The target is a DUF4924 domain-containing protein from Cyclobacteriaceae.

Target sequence: MKAIAEKKKSQNIAEYIIYMYQMEDLIRAYDFNLDEIRQFVISHYPISDTEKEETAKWFEELKNQMIEQEIQKEGHLADIQMIVDNLAKMHWDLLKTDKAYFETYNTAKPFVIDMILEAGDKSVGHEIQVCLNSIYGLLLAKLKGREIPKGYTEATEAFGNVLSYLSFAHANQE

Starting nanobody, numbered sequentially along the chain: DVQLQASGGGSVQAGGSLRLSCVASQNDVFKNIAGWYRQVPGSQRERVALIVNGKTHYAGSVEGRFTISRDNAKNSIYLQMNNLKPEDSAVYYCRAFLNQNYWGQGTQVTVSS

Predicted starting complex, target first:
């Protein structure tokens, strides 16, 4: 829903990224069929007909960008990836300039290393992408009713603290 | 809708003490990241104290003199300010970040020589 995405972007940048990951996968789940998205998703939103039409147009724009960027099967919108990469730049700066962030990341760092090693030859991107992928993976597992290994709970709590701090720091610029 | 109400500011002589309070209108607002900031007119707002992951952090200029604390039962955070100096004069703002950013309206602290 466009209004939710805009609100999250202004208030909590990590939640915005996760919400947009969900929108990308929603579009994939409906095979890029806007008529089905309109019928089975947008029609159930508790919003006005004008807002539903704006949301439908917004989904059409996202769908067209995903096709143009050739991410129909996997990957992320370029604008979203730019925001993720900018959070990584903030992360590297805060590691040098913010003791509270440094201590927050140090709790997560061993788990980031474990995730990189577990990925083997797969490219997983920078450490903030690792945090986001793990948190999104946890969300998907919970939505599917899958059991979460106990060791993952500690890791995802640490990753959540990193992302929450970056959102906090990002909101400070407002 | 969450509101933060800061209070406890005032005028004090150098070497004196003040205790600032910030009350949230809802439960659990301060459970994630909470802090105090200050601003002198014409300058950027600066971080004074922060609670994150159960740990406290302070600006170097106030360390040893200021103490941030949290009382979850009262939905409040506090800033105990001891050995106040003229350079501590500012508007003090409380802040919380839970799922979004919240700011208090500010409380003026004035320290006379």
């Amino acid at each position: 829903m466009k209004a939710i995405a805009e609100k999250k972007k202004s208030q909590n940048i990590a939640e915005y990224i996760i919400y947009m990951y969900q929108m990308e996968d929603l579009i994939r789940a409906y095979d890029f069929n806007l008529d089905e998205i309109r019928q089975f998703v947008i029609s159930h939103y508790p919003i006005s007909d004008t807002e539903k039409e704006e949301t439908a147009k917004w989904f059409e724009e996202l769908k067209n960008q995903m096709i143009e960027q050739e991410i129909q099967k996997e990957g992320h919108l370029a604008d979203i990836q730019m925001i993720v990469d900018n959070l990584a730049k903030m992360h590297w700066d805060l590691l040098k300039t913010d003791k509270a962030y440094f201590e927050t990341y140090n709790t997560a760092k061993p788990f980031v290393i474990d995730m990189i090693l577990e990925a083997g030859d797969k490219s997983v991107g920078h450490e903030i992408q690792v945090c986001l992928n793990s948190i999104y993976g946890l969300l998907l597992a919970k939505l599917k009713g899958r059991e979460i290994p106990k060791g993952y709970t500690e890791a995802t709590e640490a990753f959540g603290n990193v992302l929450s701090y970056l959102s906090f720091a990002h909101a400070n610029q407002e | 809708d969450v509101q933060l109400q800061a209070s406890g500011g005032g005028s004090v002589q150098a070497g004196g003490s003040l205790r600032l309070s910030c009350v949230a209108s809802q439960n659990d607002v301060f459970k994630n990241i909470a802090g105090w900031y200050r601003q002198v007119p014409g300058s950027q707002r600066e971080r004074v104290a922060l609670i994150v992951n159960g740990k406290t952090h302070y600006a170097g200029s106030v360390e040893g003199r200021f103490t941030i604390s949290r009382d979850n039962a009262k939905n409040s955070i506090y800033l105990q300010m001891n050995n106040l100096k003229p350079e501590d004069s500012a508007v003090y703002y409380c802040r919380a970040f839970l799922n979004q950013n919240y700011w208090g309206q500010g409380t003026q602290v004035t320290v006379s020589s």

The structures and binding effects described here are all computed predictions, not measurements.

## Candidate 1: N101F

The binder's Asn101, in CDR3, only grazes the target's Gln11 and Ala171. Replacing it with phenylalanine is predicted to strengthen binding, and this candidate becomes the parent.

The ring lies against target Phe168, Ala171 and Asn172, and the backbone hydrogen-bonds to that of Gln11. The binder's Tyr37 and Arg45 also engage Asn172, although some contacts elsewhere are lost. Fuller coverage of this helical surface probably explains the gain.

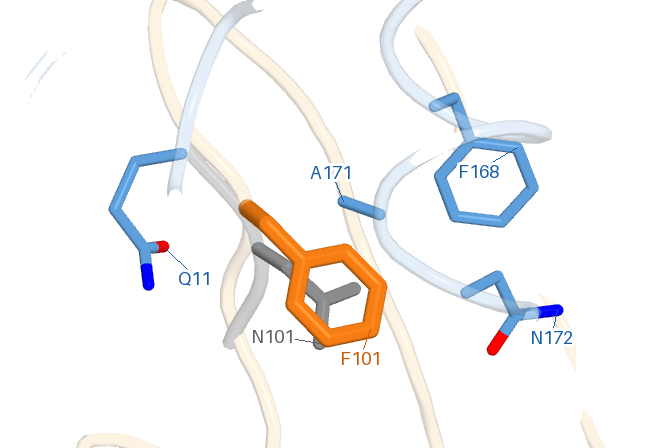
N101F, with the old side chain in gray, the new one in orange, and target Gln11, Phe168, Ala171 and Asn172 in blue. In every panel, a dashed line is a polar contact in that particular model; only those that persist from model to model count as bonds in the text.

## Candidate 2: F97R

Phe97 in CDR3 rests against target Asn12, Ser164, Ser167 and Phe168. Arginine here brings a large predicted loss. The binder can no longer be placed reliably, perhaps because a flexible, charged side chain is a poor substitute for a ring beside Phe168.

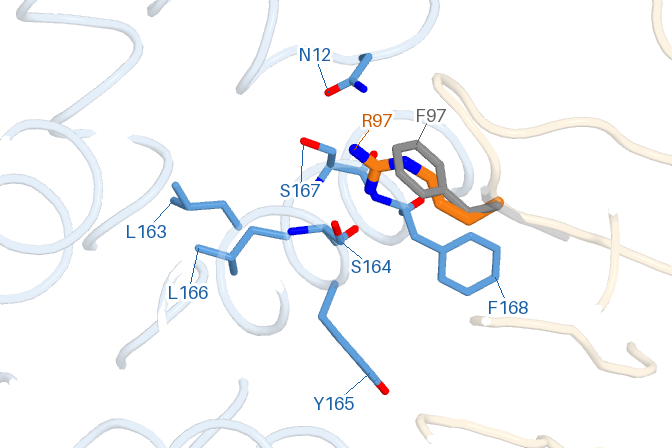
F97R laid onto the parent's pose, near target Asn12, Ser164, Ser167 and Phe168.

## Candidate 3: R95K

Arg95 in CDR3 lies against target Phe168, and lysine preserves its charge. The candidate is inferior by the score and is dropped.

Lys95 hydrogen-bonds to target Asn172, but both it and the binder's Tyr37 lose contact with Phe168, while a few contacts form elsewhere. Charge alone seems insufficient, and arginine's flat guanidinium group may suit the aromatic neighbor better.

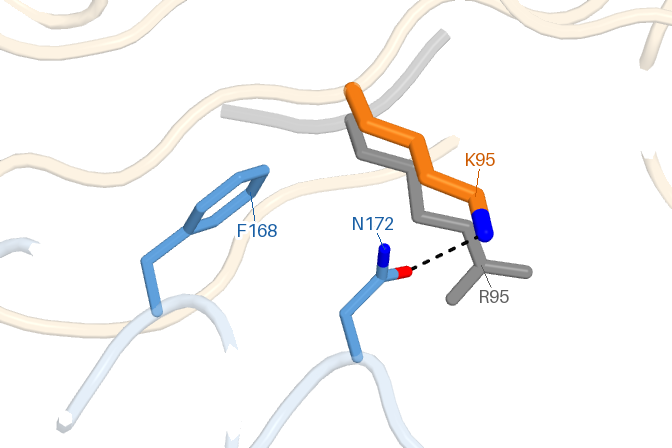
R95K beside target Phe168 and Asn172.

## Candidate 4: H57W

His57 in CDR2 touches target Ala100. With tryptophan in its place, predicted binding is essentially unchanged, so the parent keeps histidine.

The larger ring also reaches target Lys99 and Glu103, but the binder's Asn53 loses its hydrogen bond to Thr104. The two effects may cancel.

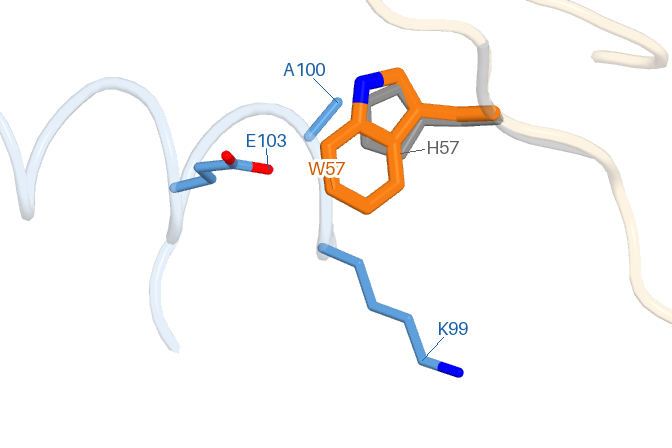
H57W beside target Lys99, Ala100 and Glu103.

## Candidate 5: N32Y/N99L/F101S

Asn32 in CDR1 brushes target Ser164. In CDR3, the Asn99 backbone hydrogen-bonds to target Asn12, while Phe101 bonds to the Gln11 backbone and covers Phe168, Ala171 and Asn172. Together, the replacements are predicted to destabilize the complex severely.

No dependable binding mode emerges. Losing the Phe101 ring plausibly contributes, but its effect cannot be separated from the other two.

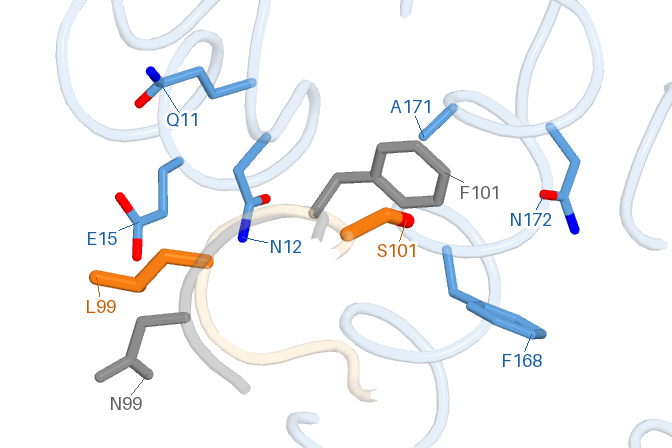
F101S and N99L near target Gln11, Asn12, Phe168, Ala171 and Asn172.

## Candidate 6: I33T

Ile33 in CDR1 nestles against the target's Tyr165 and Phe168. With threonine, predicted binding is sharply reduced, and the binder's placement becomes uncertain. Threonine keeps the branched shape but is smaller and polar, which suggests that these two rings need a hydrophobic partner.

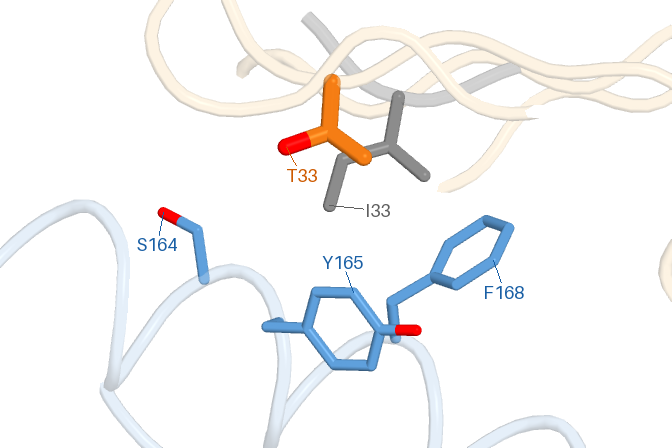
I33T beside target Ser164, Tyr165 and Phe168.

## Candidate 7: N99S

Asn99 in CDR3 uses its backbone to hydrogen-bond to target Asn12. Shortening it to serine is predicted to weaken binding, and the parent still carries only N101F.

The backbone bond survives, and the binder's Asn32 and Gln100 gain hydrogen bonds. However, its Tyr37 and Arg95 lose their packing with target Phe168, and its Lys55 loses a salt bridge to Glu103. The cost therefore looks indirect, perhaps a shift in how the binder sits.

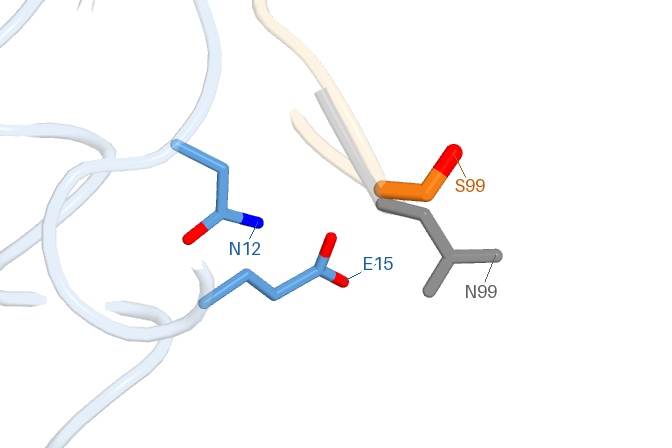
N99S near target Asn12 and Glu15.

## Candidate 8: H57Y/Q100R/F101D

In the parent, His57 touches target Ala100, and Gln100 in CDR3 skims Lys7, Gln11 and Asn12. Phe101 covers target Phe168, Ala171 and Asn172 and bonds to the Gln11 backbone. This combination is superior by the score and becomes the parent, with all three replacements carried forward.

Tyr57 lies along target Lys99, Ala100 and Glu103 and hydrogen-bonds to Glu103. Arg100 leans on target Gln11, while Asp101 keeps only the Ala171 contact. The binder's Asn32 and Arg95 regain hydrogen bonds to Ser164 and the Phe168 backbone, respectively, as Tyr37 and Arg45 give up the contacts gained with N101F.

The bond to Glu103, which tryptophan does not make, is an attractive explanation, but no replacement here can be credited alone.

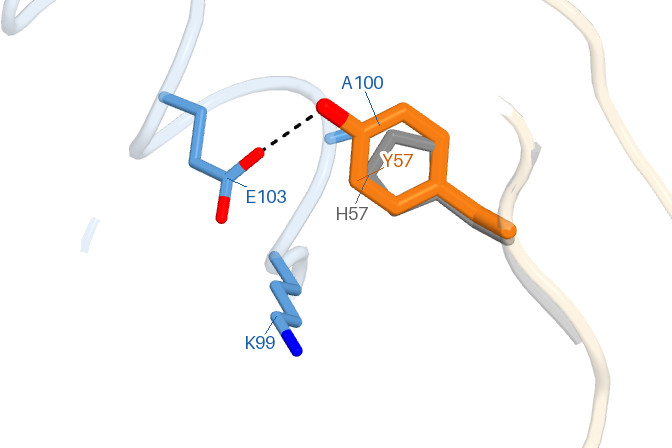
H57Y beside target Lys99, Ala100 and Glu103.

## Candidate 9: N53Q/Y57K/F97Y

Asn53 in CDR2 hydrogen-bonds to target Thr104, Tyr57 bonds to Glu103, and Phe97 sits against Ser167 and Phe168. The result is a large predicted loss, with no trustworthy model of the complex. Two of the replacements are conservative, but disturbing CDR2 and CDR3 together may be more than the interface tolerates.

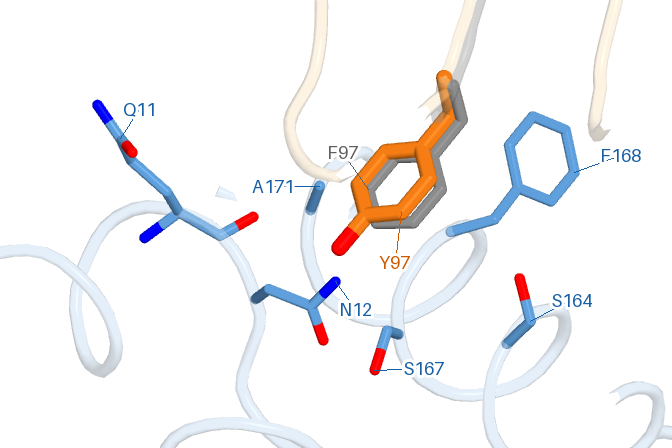
F97Y laid onto the parent's pose, near target Asn12, Ser164, Ser167 and Phe168.

## Candidate 10: F97Q

Here only Phe97 changes, at its contact with target Ser167 and Phe168. Glutamine is predicted to weaken binding greatly and leaves the binding mode unresolved. Since a neutral polar residue also fares badly, arginine's charge is probably not the whole problem in candidate 2. The shared loss is the hydrophobic ring.

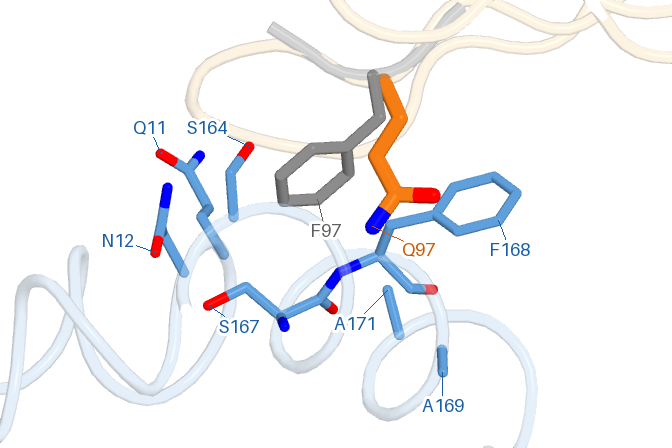
F97Q overlaid on the parent's pose, near target Ser164, Ser167, Phe168 and Ala171.

## Candidate 11: L50V/R95Y/R100T

Leu50 in CDR2 contacts target Tyr165 and Phe168. Arg95 lies against Phe168 and Asn172 and bonds to the Phe168 backbone, while Arg100 meets Gln11. The candidate is far inferior by the score.

The binder adopts a different pose, with Val50 against target Pro110, Tyr95 just reaching Lys109 and Ile113, and Thr100 making no consistent contact. A weakened hold around Phe168 is a likely reason for the move.

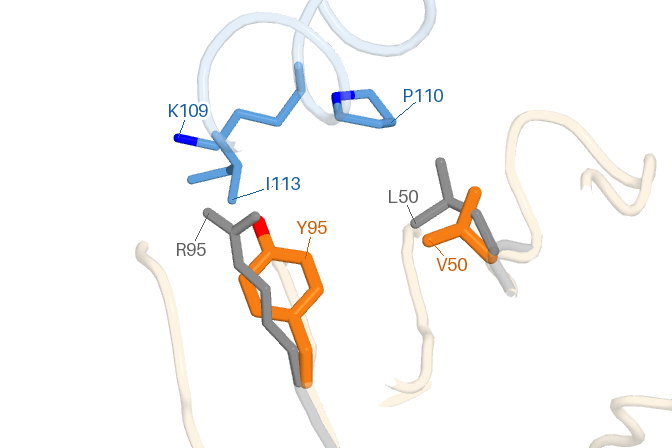
R95Y and L50V, with the parent laid onto the new pose, near target Lys109, Pro110 and Ile113.

## Candidate 12: I33P/R95L/D101R

Ile33 contacts target Tyr165 and Phe168, Arg95 engages Phe168 and Asn172, and Asp101 touches Ala171. Predicted binding is greatly reduced, and no reliable arrangement is found. Proline may distort CDR1, leucine cannot make arginine's side-chain hydrogen bond, and the charge at 101 reverses. Any of these could contribute.

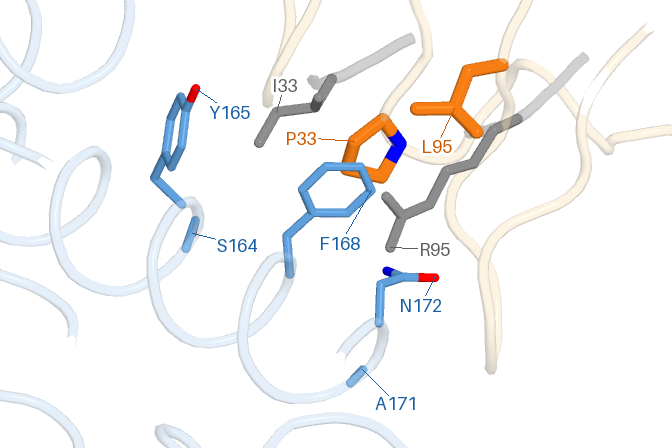
I33P and R95L near target Tyr165, Phe168, Ala171 and Asn172.

## Candidate 13: L50V/F97I/R100Y

Leu50 and Phe97 both contact target Phe168, and Arg100 rests on Gln11. These replacements are predicted to destabilize the complex markedly, leaving its geometry uncertain. Positions 50 and 97 stay hydrophobic, so size and shape may matter too, although Tyr100 could share the blame.

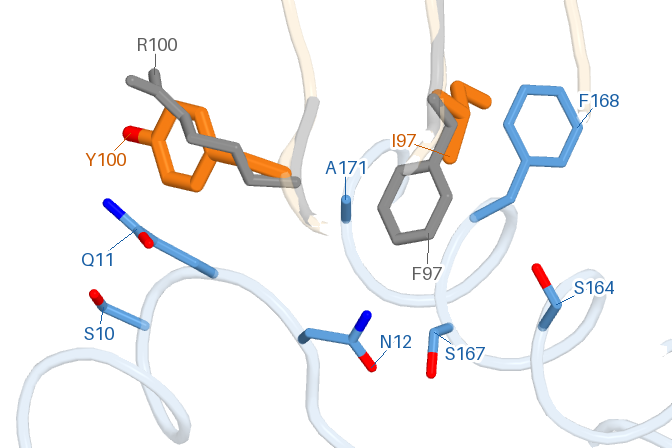
F97I and R100Y laid onto the parent's pose, near target Gln11, Asn12, Ser167 and Phe168.

## Candidate 14: Y57V

Tyr57 spans target Lys99, Ala100 and Glu103, with a hydrogen bond to the glutamate. Valine produces a large predicted loss.

Val57 reaches only Ala100, and a new contact between the binder's Asn53 and target Asn161 does not compensate. This single replacement shows that the parent's score depends on Tyr57, probably through the ring's reach and the hydrogen bond together.

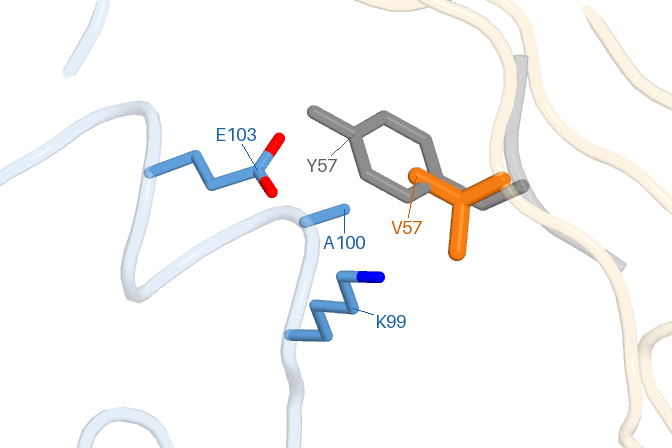
Y57V beside target Lys99, Ala100 and Glu103.

## Candidate 15: I33F/R95L/F97W

The binder's Ile33, Arg95 and Phe97 all converge on target Phe168. Replacing the three is predicted to weaken binding drastically, and the binder finds no convincing position. The larger side chains at 33 and 97 may crowd the site, while leucine forfeits the hydrogen bond from 95.

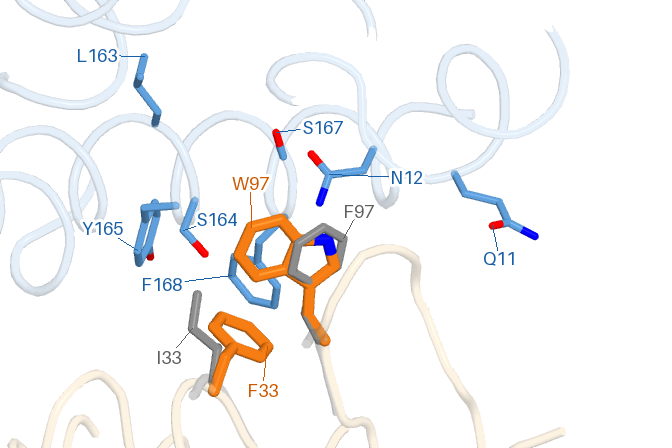
F97W and I33F overlaid on the parent's pose, near target Ser164, Tyr165, Ser167 and Phe168.

## Candidate 16: N32L/I33M/Y57K

Asn32 hydrogen-bonds to target Ser164, Ile33 meets Tyr165 and Phe168, and Tyr57 covers Lys99, Ala100 and Glu103. By the score, this candidate is much inferior to the parent.

The model is too uncertain to assign new contacts. Lysine could in principle pair with Glu103, but both candidates containing it lose heavily, each with other replacements that may be responsible.

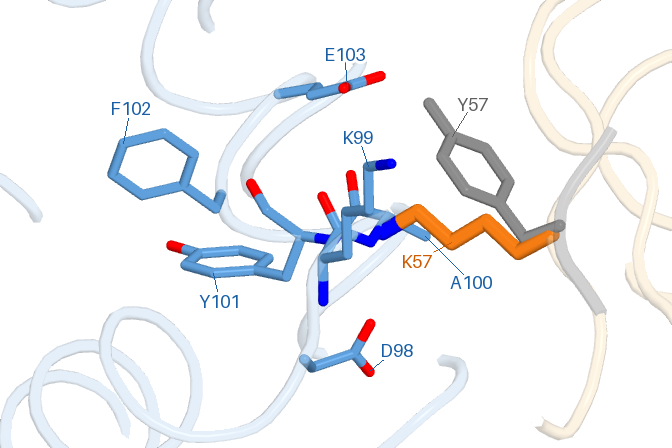
Y57K laid onto the parent's pose, near target Asp98, Lys99, Ala100 and Glu103.

## The resulting design

The best design is candidate 8, which differs from the start by H57Y/Q100R/N101D. It is far superior to the start by the score, and its interface is predicted with confidence.

Final sequence: DVQLQASGGGSVQAGGSLRLSCVASQNDVFKNIAGWYRQVPGSQRERVALIVNGKTYYAGSVEGRFTISRDNAKNSIYLQMNNLKPEDSAVYYCRAFLNRDYWGQGTQVTVSS

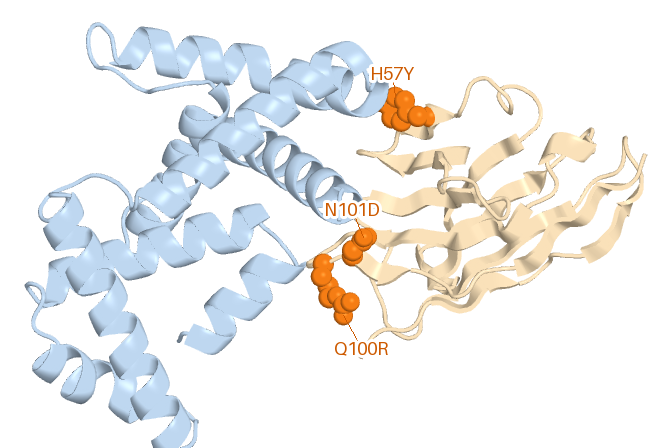
The whole final complex, with the target in pale blue, the binder in pale orange, and the side chains changed by H57Y/Q100R/N101D as orange spheres.

## What this target wants from a binder

The predictions favor a close hydrophobic fit around the target's Tyr165 and Phe168, supplied by the binder's Ile33, Leu50, Val52 and Phe97. Single replacements support isoleucine at 33, phenylalanine at 97, and arginine over lysine at 95, where it contacts Phe168 and bonds to its backbone.

On the target's more polar stretch from Asp98 to Thr104, the predictions favor tyrosine at binder position 57, combining a broad ring with a hydrogen bond to Glu103. The binder's Arg47 and Lys55 form modelled salt bridges to Asp98 and Glu103, and Asn53 bonds to Thr104, although none of these three is tested alone.

Binder positions 100 and 101 appear more adaptable, since both Phe101 and the Arg100/Asp101 pair occur in improved designs. At 99, asparagine is preferred to serine even though the contact is through the backbone.

The predictions argue against polar side chains at 33 or 97, a small one at 57, and combined replacements that reshape the cluster around the target's Phe168.